# Designing a minibinder for a Mycolicibacter DNA-binding protein

The target is a sigma factor-like helix-turn-helix DNA-binding protein from Mycolicibacter.

Target sequence: MTTDDQARLRFDSASSALHRDLTPNRTTVAAALAQLSAEHRTLLHRAYYYGWSTEQIAVDLEIAEGSVKTQLHYALRTLQQTLRDMGPVP

Starting binder: MEEEEEKEEAAFAIIRILFRLLEAFANGGDYDQILDILSSFVDDDDIDEDVREILRQFVDKRRKGNTRDPKEIIIGFLQAIPNFFDRSQ

Here is the predicted structure of the unmutated complex.
């Protein structure tokens, strides 16, 4: 099994269907993802877009599988905190 | 070999749900539309029944809330999901 789910293409398509101008909601999502470390963004990208297991990601990054799970957890917590810190959409 | 890792599918389900919510929010989805997306995963057989019940209660409570900020659903979802290492009751 090479993919977890086939939602990646829908995500890209929905993003392209947004308003032509940057909306506050789209800006919020982009800014929140940009606040993740490059390492955290890579983990989410490979998990979501490639559908890789934590074992496959661990082999690719040459780190322990438990570290992949821990870092994914912290990436999600970081995203939550960033969204909270940005406050209400104007 | 990857077939033996059904637990990892649950972790990826969480990430998949997150990005579906982020997509809907970015596209201007309202509070109820984002809740509907989260609700659709309540029936996902790959997700543990206890976790599905937590999601169901989360969705039901948020539909009755007086705050209608769709971003708060995403923040709350990230707060409510189980820990990757330890599934607390």
């Amino acid at each position: 099994m090479t993919t977890d789910d086939q939602a990646r293409l829908r995500f890209d398509s929905a993003s392209s269907a947004l308003h032509r101008d940057l909306t506050p909601n789209r800006t919020t999502v982009a800014a929140a993802l940009a606040q993740l470390s490059a390492e955290h963004r890579t983990l989410l990208h490979r998990a979501y877009y490639y559908g890789w297991s934590t074992e496959q990601i661990a082999v690719d990054l040459e780190i322990a599988e438990g570290s992949v799970k821990t870092q994914l957890h912290y990436a999600l917590r970081t995203l939550q905190q960033t969204l909270r810190d940005m406050g209400p959409v104007p | 070999m990857e077939e033996e890792e059904e637990k990892e599918e649950a972790a990826f389900a969480i990430i998949r749900i997150l990005f579906r919510l982020l997509e809907a929010f970015a596209n201007g989805g309202d509070y109820d539309q984002i809740l509907d997306i989260l609700s659709s995963f309540v029936d996902d057989d790959d997700i543990d029944e206890d976790v599905r019940e937590i999601l169901r209660q989360f969705v039901d409570k948020r539909r009755k809330g007086n705050t209608r900020d769709p971003k708060e659903i995403i923040i709350g979802f990230l707060q409510a999901i189980p820990n990757f290492f330890d599934r607390s009751q």

All structures and binding outcomes here are computed predictions, with no experimental measurements behind them.

## Step 1: F19G, N27D, F85M

Are these binder mutations likely to reinforce the interaction?

Result: No, it is likely left as is, so the starting design remains the baseline. In the binder's first helix, G19 gives up packing on target F11 and most contact with Y48, while D27 gains a salt bridge to target R26. These changes may offset each other.

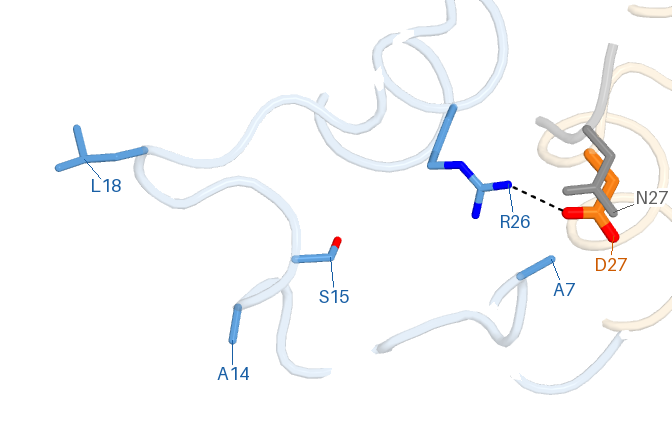
N27D near target S15, L18 and R26, with the old side chain gray, the new one orange and target residues blue. In every panel, a dashed line is a polar contact in that particular model; the description keeps to bonds found in a majority of the models.

## Step 2: F12R, L22W, F85L

What is the predicted effect on binding?

Result: Negative, strongly so, with no reliable pose. Baseline F12 rests on target A47, W52 and S53, and L22 on target V29. Added charge and bulk may suit these contacts poorly.

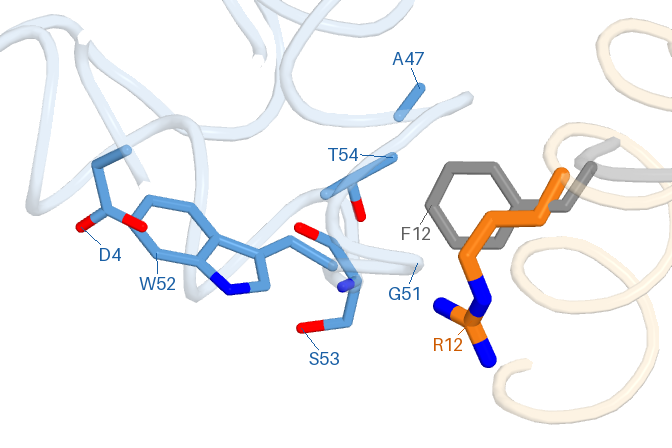
F12R beside target A47, W52 and S53.

## Step 3: A13Q, L22K, K71L

True or false: these mutations strengthen predicted binding.

Result: False; it gets much weaker, and the pose is uncertain. K22 puts charge where leucine meets target V29. In the fourth helix, L71 cannot make lysine's hydrogen bonds to the backbone of target L83 and G87. Either could contribute.

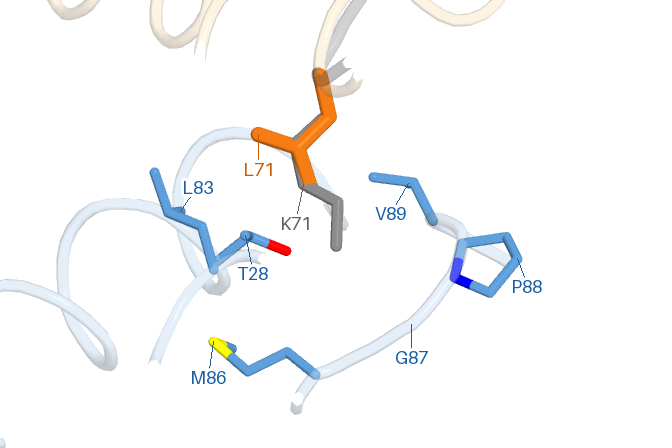
K71L, overlaid on the baseline pose, near target L83 and G87.

## Step 4: F19L, D69K, F85A

After these mutations, does predicted binding go down?

Result: Yes, sharply, leaving no trustworthy pose. Binder F19 covers target F11 and Y48, yet glycine was tolerated there, and binder D69 and F85 only graze the target. The contacts do not explain the loss.

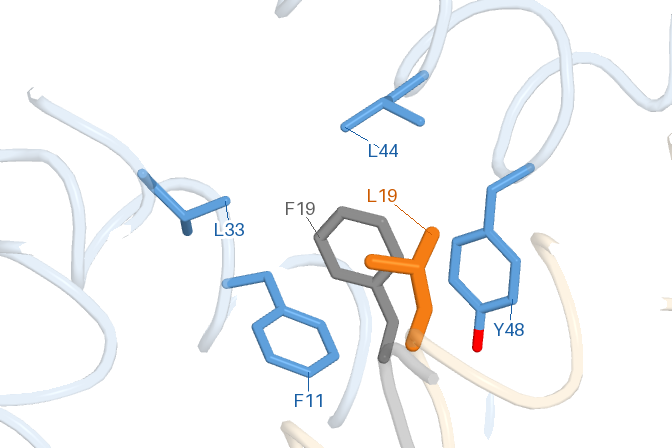
F19L near target F11 and Y48.

## Step 5: E8G, F25L, A26E

How would you characterise the predicted effect?

Result: Unfavourable: binding suffers greatly. Binder L25 still meets target N25 and V29 but loses phenylalanine's reach to T28 and V89 and the backbone hydrogen bond to N25. Binder E26 keeps alanine's contacts, though its charge may be unwelcome beside target V29.

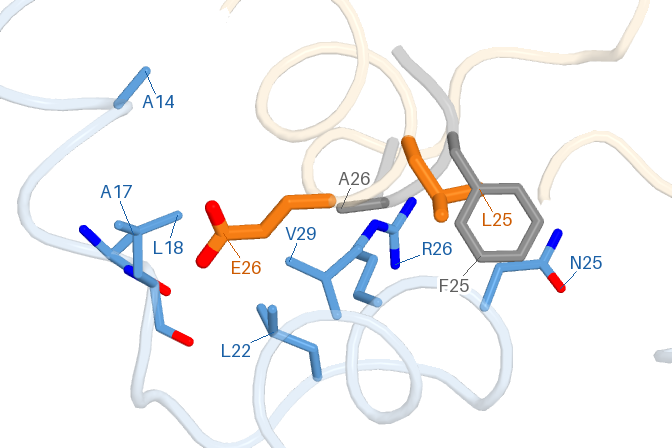
A26E and F25L beside target N25, R26 and V29.

## Step 6: E23S, F25H, N83Q

With only these differences from the baseline, would predicted binding remain the same?

Result: No, it would fall steeply, with no dependable pose. Baseline E23 lies against target F11, and F25 against target N25, T28, V29 and V89. Histidine may be too polar to replace that ring.

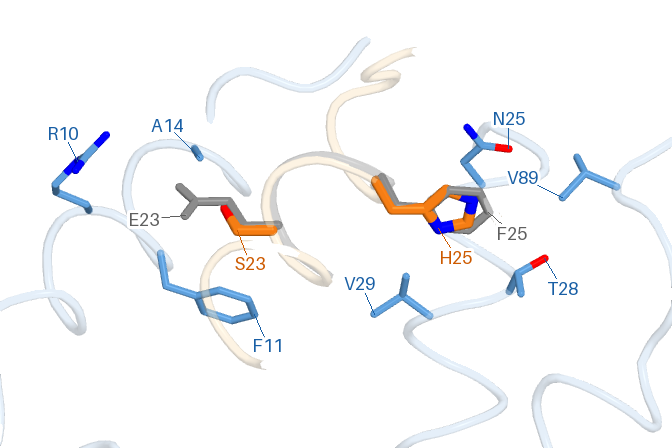
F25H and E23S, overlaid on the baseline pose, near target F11, T28 and V29.

## Step 7: E8D, E23D, N83Q

Is the interaction likely to be reinforced?

Result: Yes, likely reinforced, and this becomes the baseline. Where binder E8 had no steady contact, the shorter D8 forms a salt bridge with target K69, despite the like charge of nearby E65. Binder F85 also settles onto target L72. Both gains may help, while D23 and Q83 make no lasting contact.

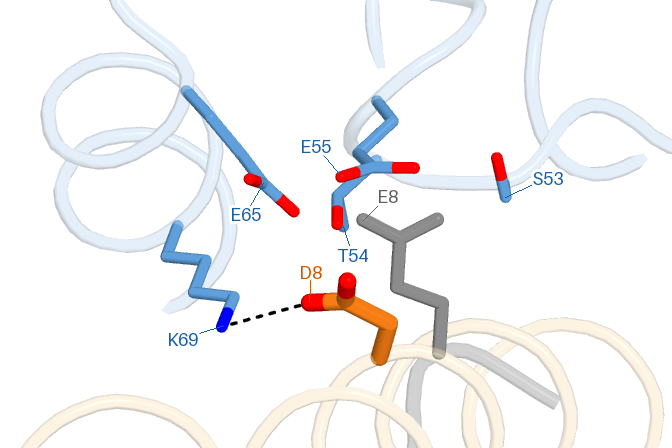
E8D near target T54, E65 and K69.

## Step 8: F12M, D23E, I73L

What is the predicted effect?

Result: Positive, and all three mutations enter the baseline. Binder F12 lay on target G51 and W52, whereas M12 packs on A47 and T54, perhaps because its flexible chain fits better. The restored E23 only brushes target Y48, and L73 makes no steady contact. No mutation is tested alone.

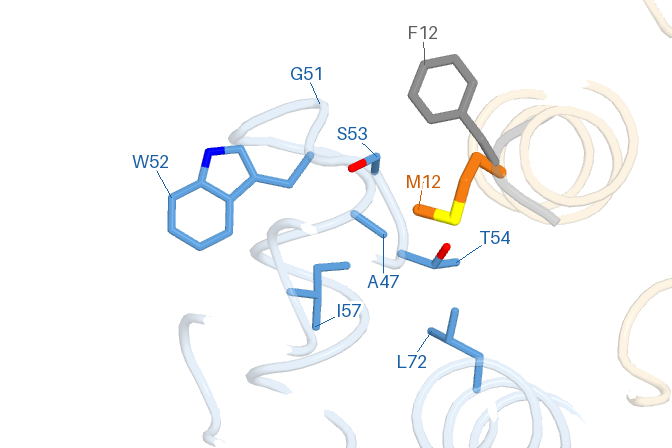
F12M among target A47, G51, W52 and T54.

## Step 9: F19M, R20A, I37M

True or false: predicted binding improves.

Result: False; it is essentially unchanged, and the baseline stays. Binder M19 keeps target Y48 but loses L44, while binder I74 gains target L83. Positions 20 and 37 have no steady contact before or after.

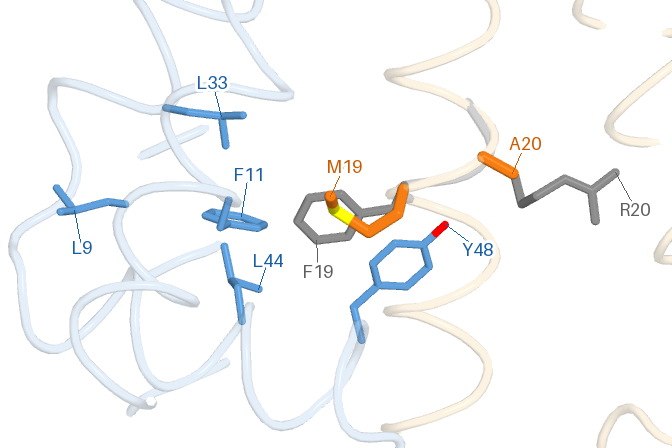
F19M near target L44 and Y48.

## Step 10: I14P, F19L, E23F

Does predicted binding go down?

Result: Yes, a long way. Binder L19 preserves packing on target L44 and Y48, but binder I15 loses L44 and A47, and I75 loses its hydrogen bond to target Q80. Proline at 14 may distort the first helix, outweighing new contacts from binder R16.

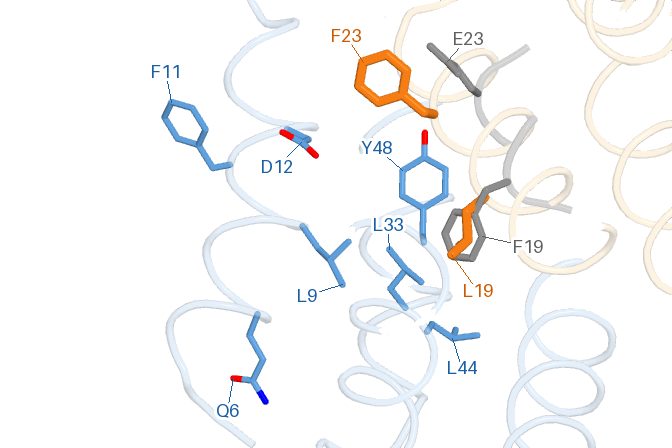
F19L and E23F near target F11, L44 and Y48.

## Step 11: I15M, A26I, F84W

How is binding expected to respond?

Result: Very unfavourably. Binder M15 keeps target L44 and L76 but loses A47. I26 retains alanine's contacts, yet neighbouring L22 loses target V29 and N27 loses its hydrogen bond to target R26. The added bulk may push this end of the helix away.

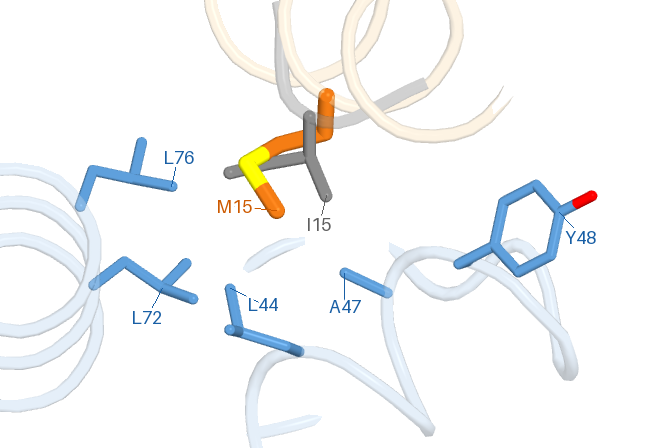
I15M among target L44, A47 and L76.

## Step 12: D8N, F19I, F25H

Would predicted binding stay at the baseline level?

Result: No, it would drop greatly, and the pose is unresolved. Neutral N8 cannot keep the salt bridge to target K69, and H25 again brings polarity toward target V29. I19 also removes the ring from target L44 and Y48, so the cause is unclear.

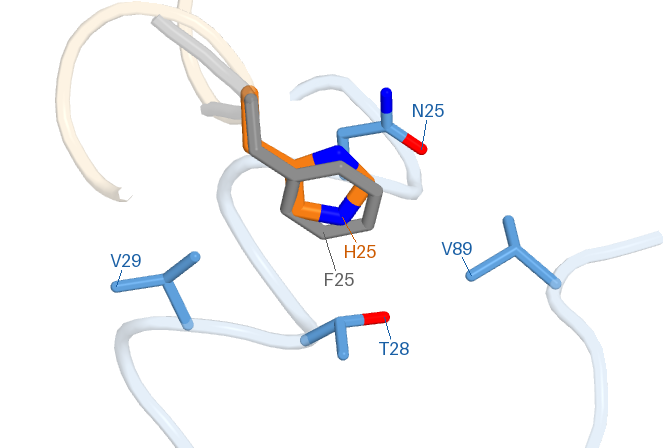
F25H, overlaid on the baseline pose, near target N25, T28 and V29.

## Step 13: F19M, K71Q, F85M

Are these mutations likely to reinforce the interaction?

Result: No, it is likely badly undermined, with no convincing pose. M19 was tolerated earlier, which points toward the fourth helix. There, binder K71 bonds to the target backbone at L83 and G87, and F85 now covers target L72, H73 and L76. Glutamine is shorter and uncharged, and methionine lacks the flat ring.

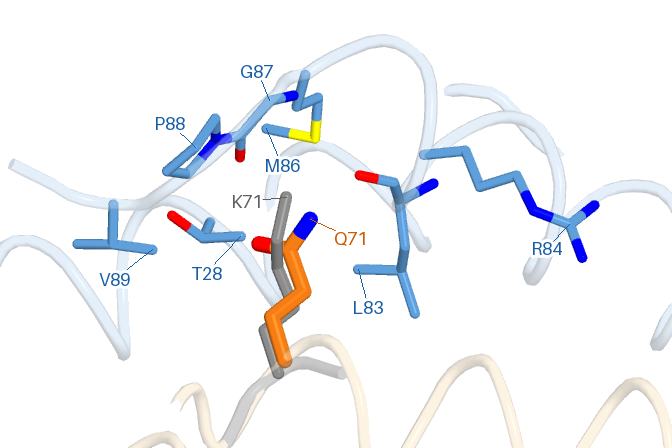
K71Q, overlaid on the baseline pose, near target L83 and G87.

## Step 14: E23K, Q79M, F85L

How does predicted binding change?

Result: Negatively, by a wide margin, and the placement is uncertain. Binder M79 cannot reproduce glutamine's hydrogen bonds to target Q80 and R84, and L85 offers less surface to target L72, H73 and L76. Both may matter.

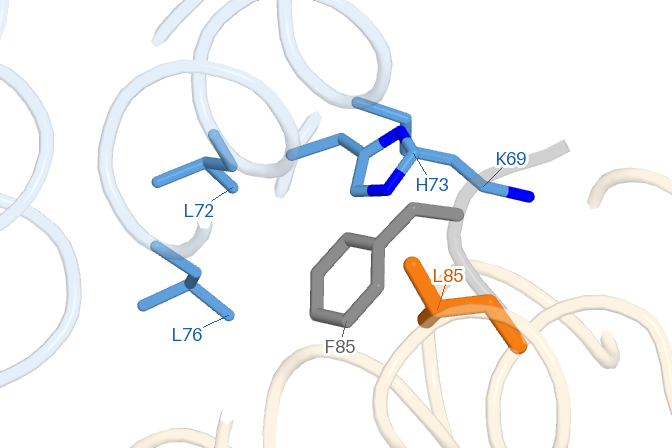
F85L, overlaid on the baseline pose, near target L72, H73 and L76.

## Step 15: I81P, F84K, F85L

True or false: these mutations strengthen predicted binding.

Result: False; it gets far weaker. Binder L85 holds only target H73, losing L72 and L76, and binder D8 loses its bonds to target T54 and K69. Proline at 81 may also disturb the fourth helix.

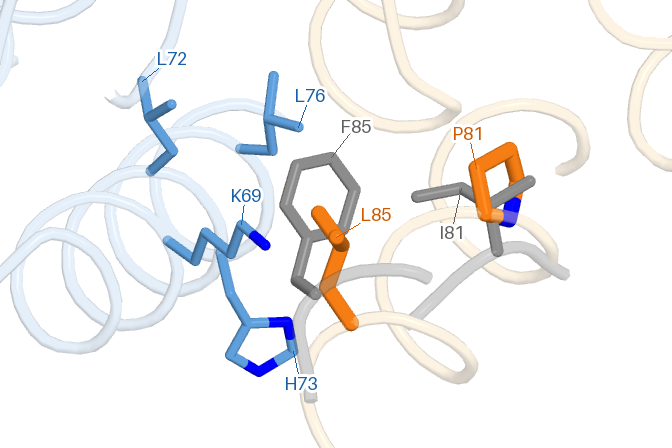
F85L and I81P near target L72, H73 and L76.

## Step 16: F19L, D69F, R87I

After these mutations, does predicted binding fall?

Result: Yes, substantially. Binder L19 again keeps target L44 and Y48. In the binder's loops, I87 loses arginine's contact with target G66, and F69 merely grazes target V89. Hydrogen bonds to target T54 and Q80 also disappear, suggesting a wider shift in fit.

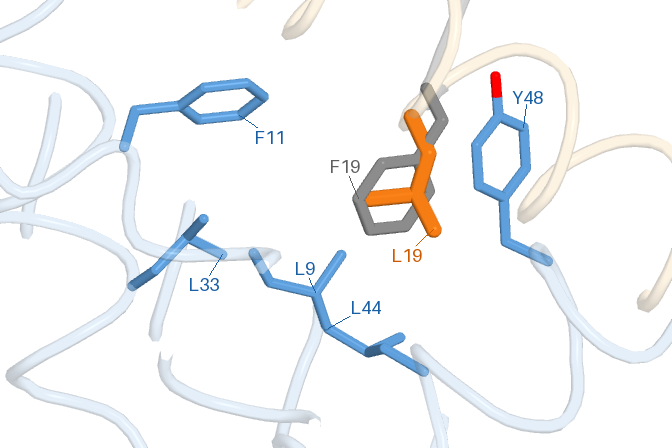
F19L beside target L44 and Y48.

## Step 17: F19R, E23Q, K71R

How would you describe the predicted effect?

Result: Highly unfavourable, with no credible pose. Binder R19 brings charge to a site facing target L44 and Y48. R71 keeps its charge, but its broader tip may fit poorly at the backbone of target L83 and G87.

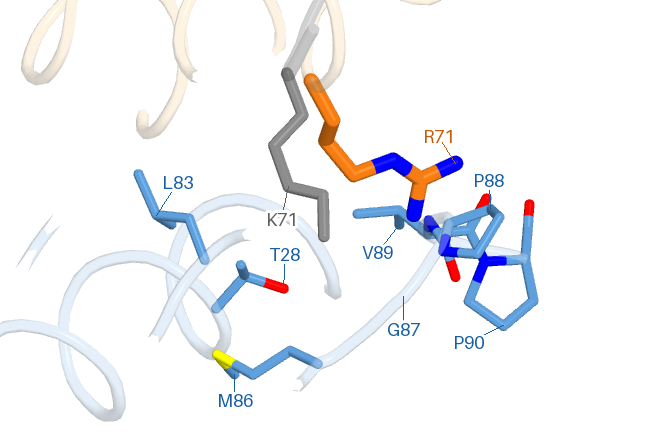
K71R, overlaid on the baseline pose, near target L83 and G87.

## Step 18: M12I, F25M, F84E

If only these residues changed, would predicted binding hold steady?

Result: No, it would decrease. Binder I12 trades target A47 for S53, and M25 loses target V29 and the hydrogen bond to N25. The fourth helix also sheds contacts with target L72, H73 and Q80, which may add to the loss.

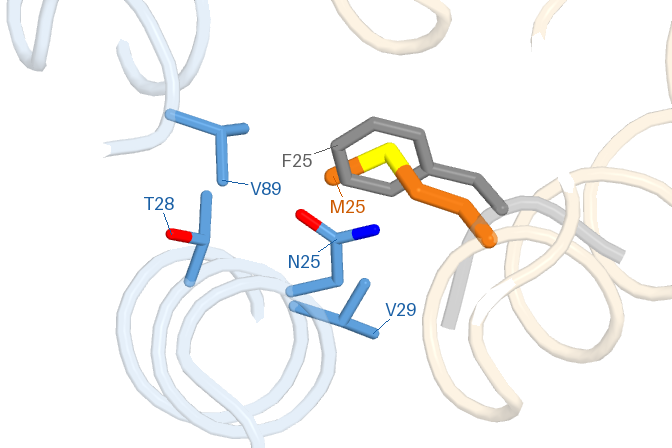
F25M near target N25, T28 and V29.

## The final design

The best design comes from step 8 and carries E8D, F12M, I73L and N83Q. It is predicted to bind far better than the start, with a confidently modelled interface.

Final binder: MEEEEEKDEAAMAIIRILFRLLEAFANGGDYDQILDILSSFVDDDDIDEDVREILRQFVDKRRKGNTRDPKELIIGFLQAIPQFFDRSQ

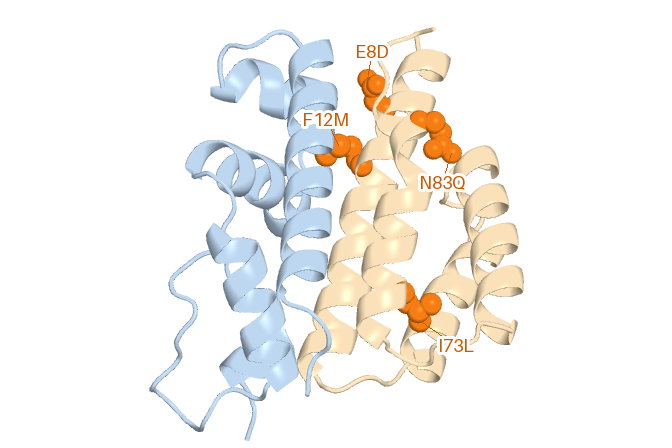
The final complex, with the target pale blue, the binder pale orange and side chains that differ from the start as orange spheres.

## What this target wants

The predictions favor hydrophobic packing from two binder helices. In the first, M12, I15, L18, F19 and L22 meet target A47, L44, L79, Y48 and V29. Position 19 tolerates glycine or methionine in some combinations, while phenylalanine at 25 and a small alanine at 26 appear to suit the patch around V29. In the fourth helix, I75, L78 and F85 cover the target's surface from L72 to R84.

The favored polar partners are binder D8 for target T54 and K69, K71 for the backbone of target L83 and G87, and Q79 for target Q80 and R84.

The predictions argue against new prolines in these helices, charge on the hydrophobic face, and replacing F25 or K71. Because mutations come in groups, each single-position preference remains an inference.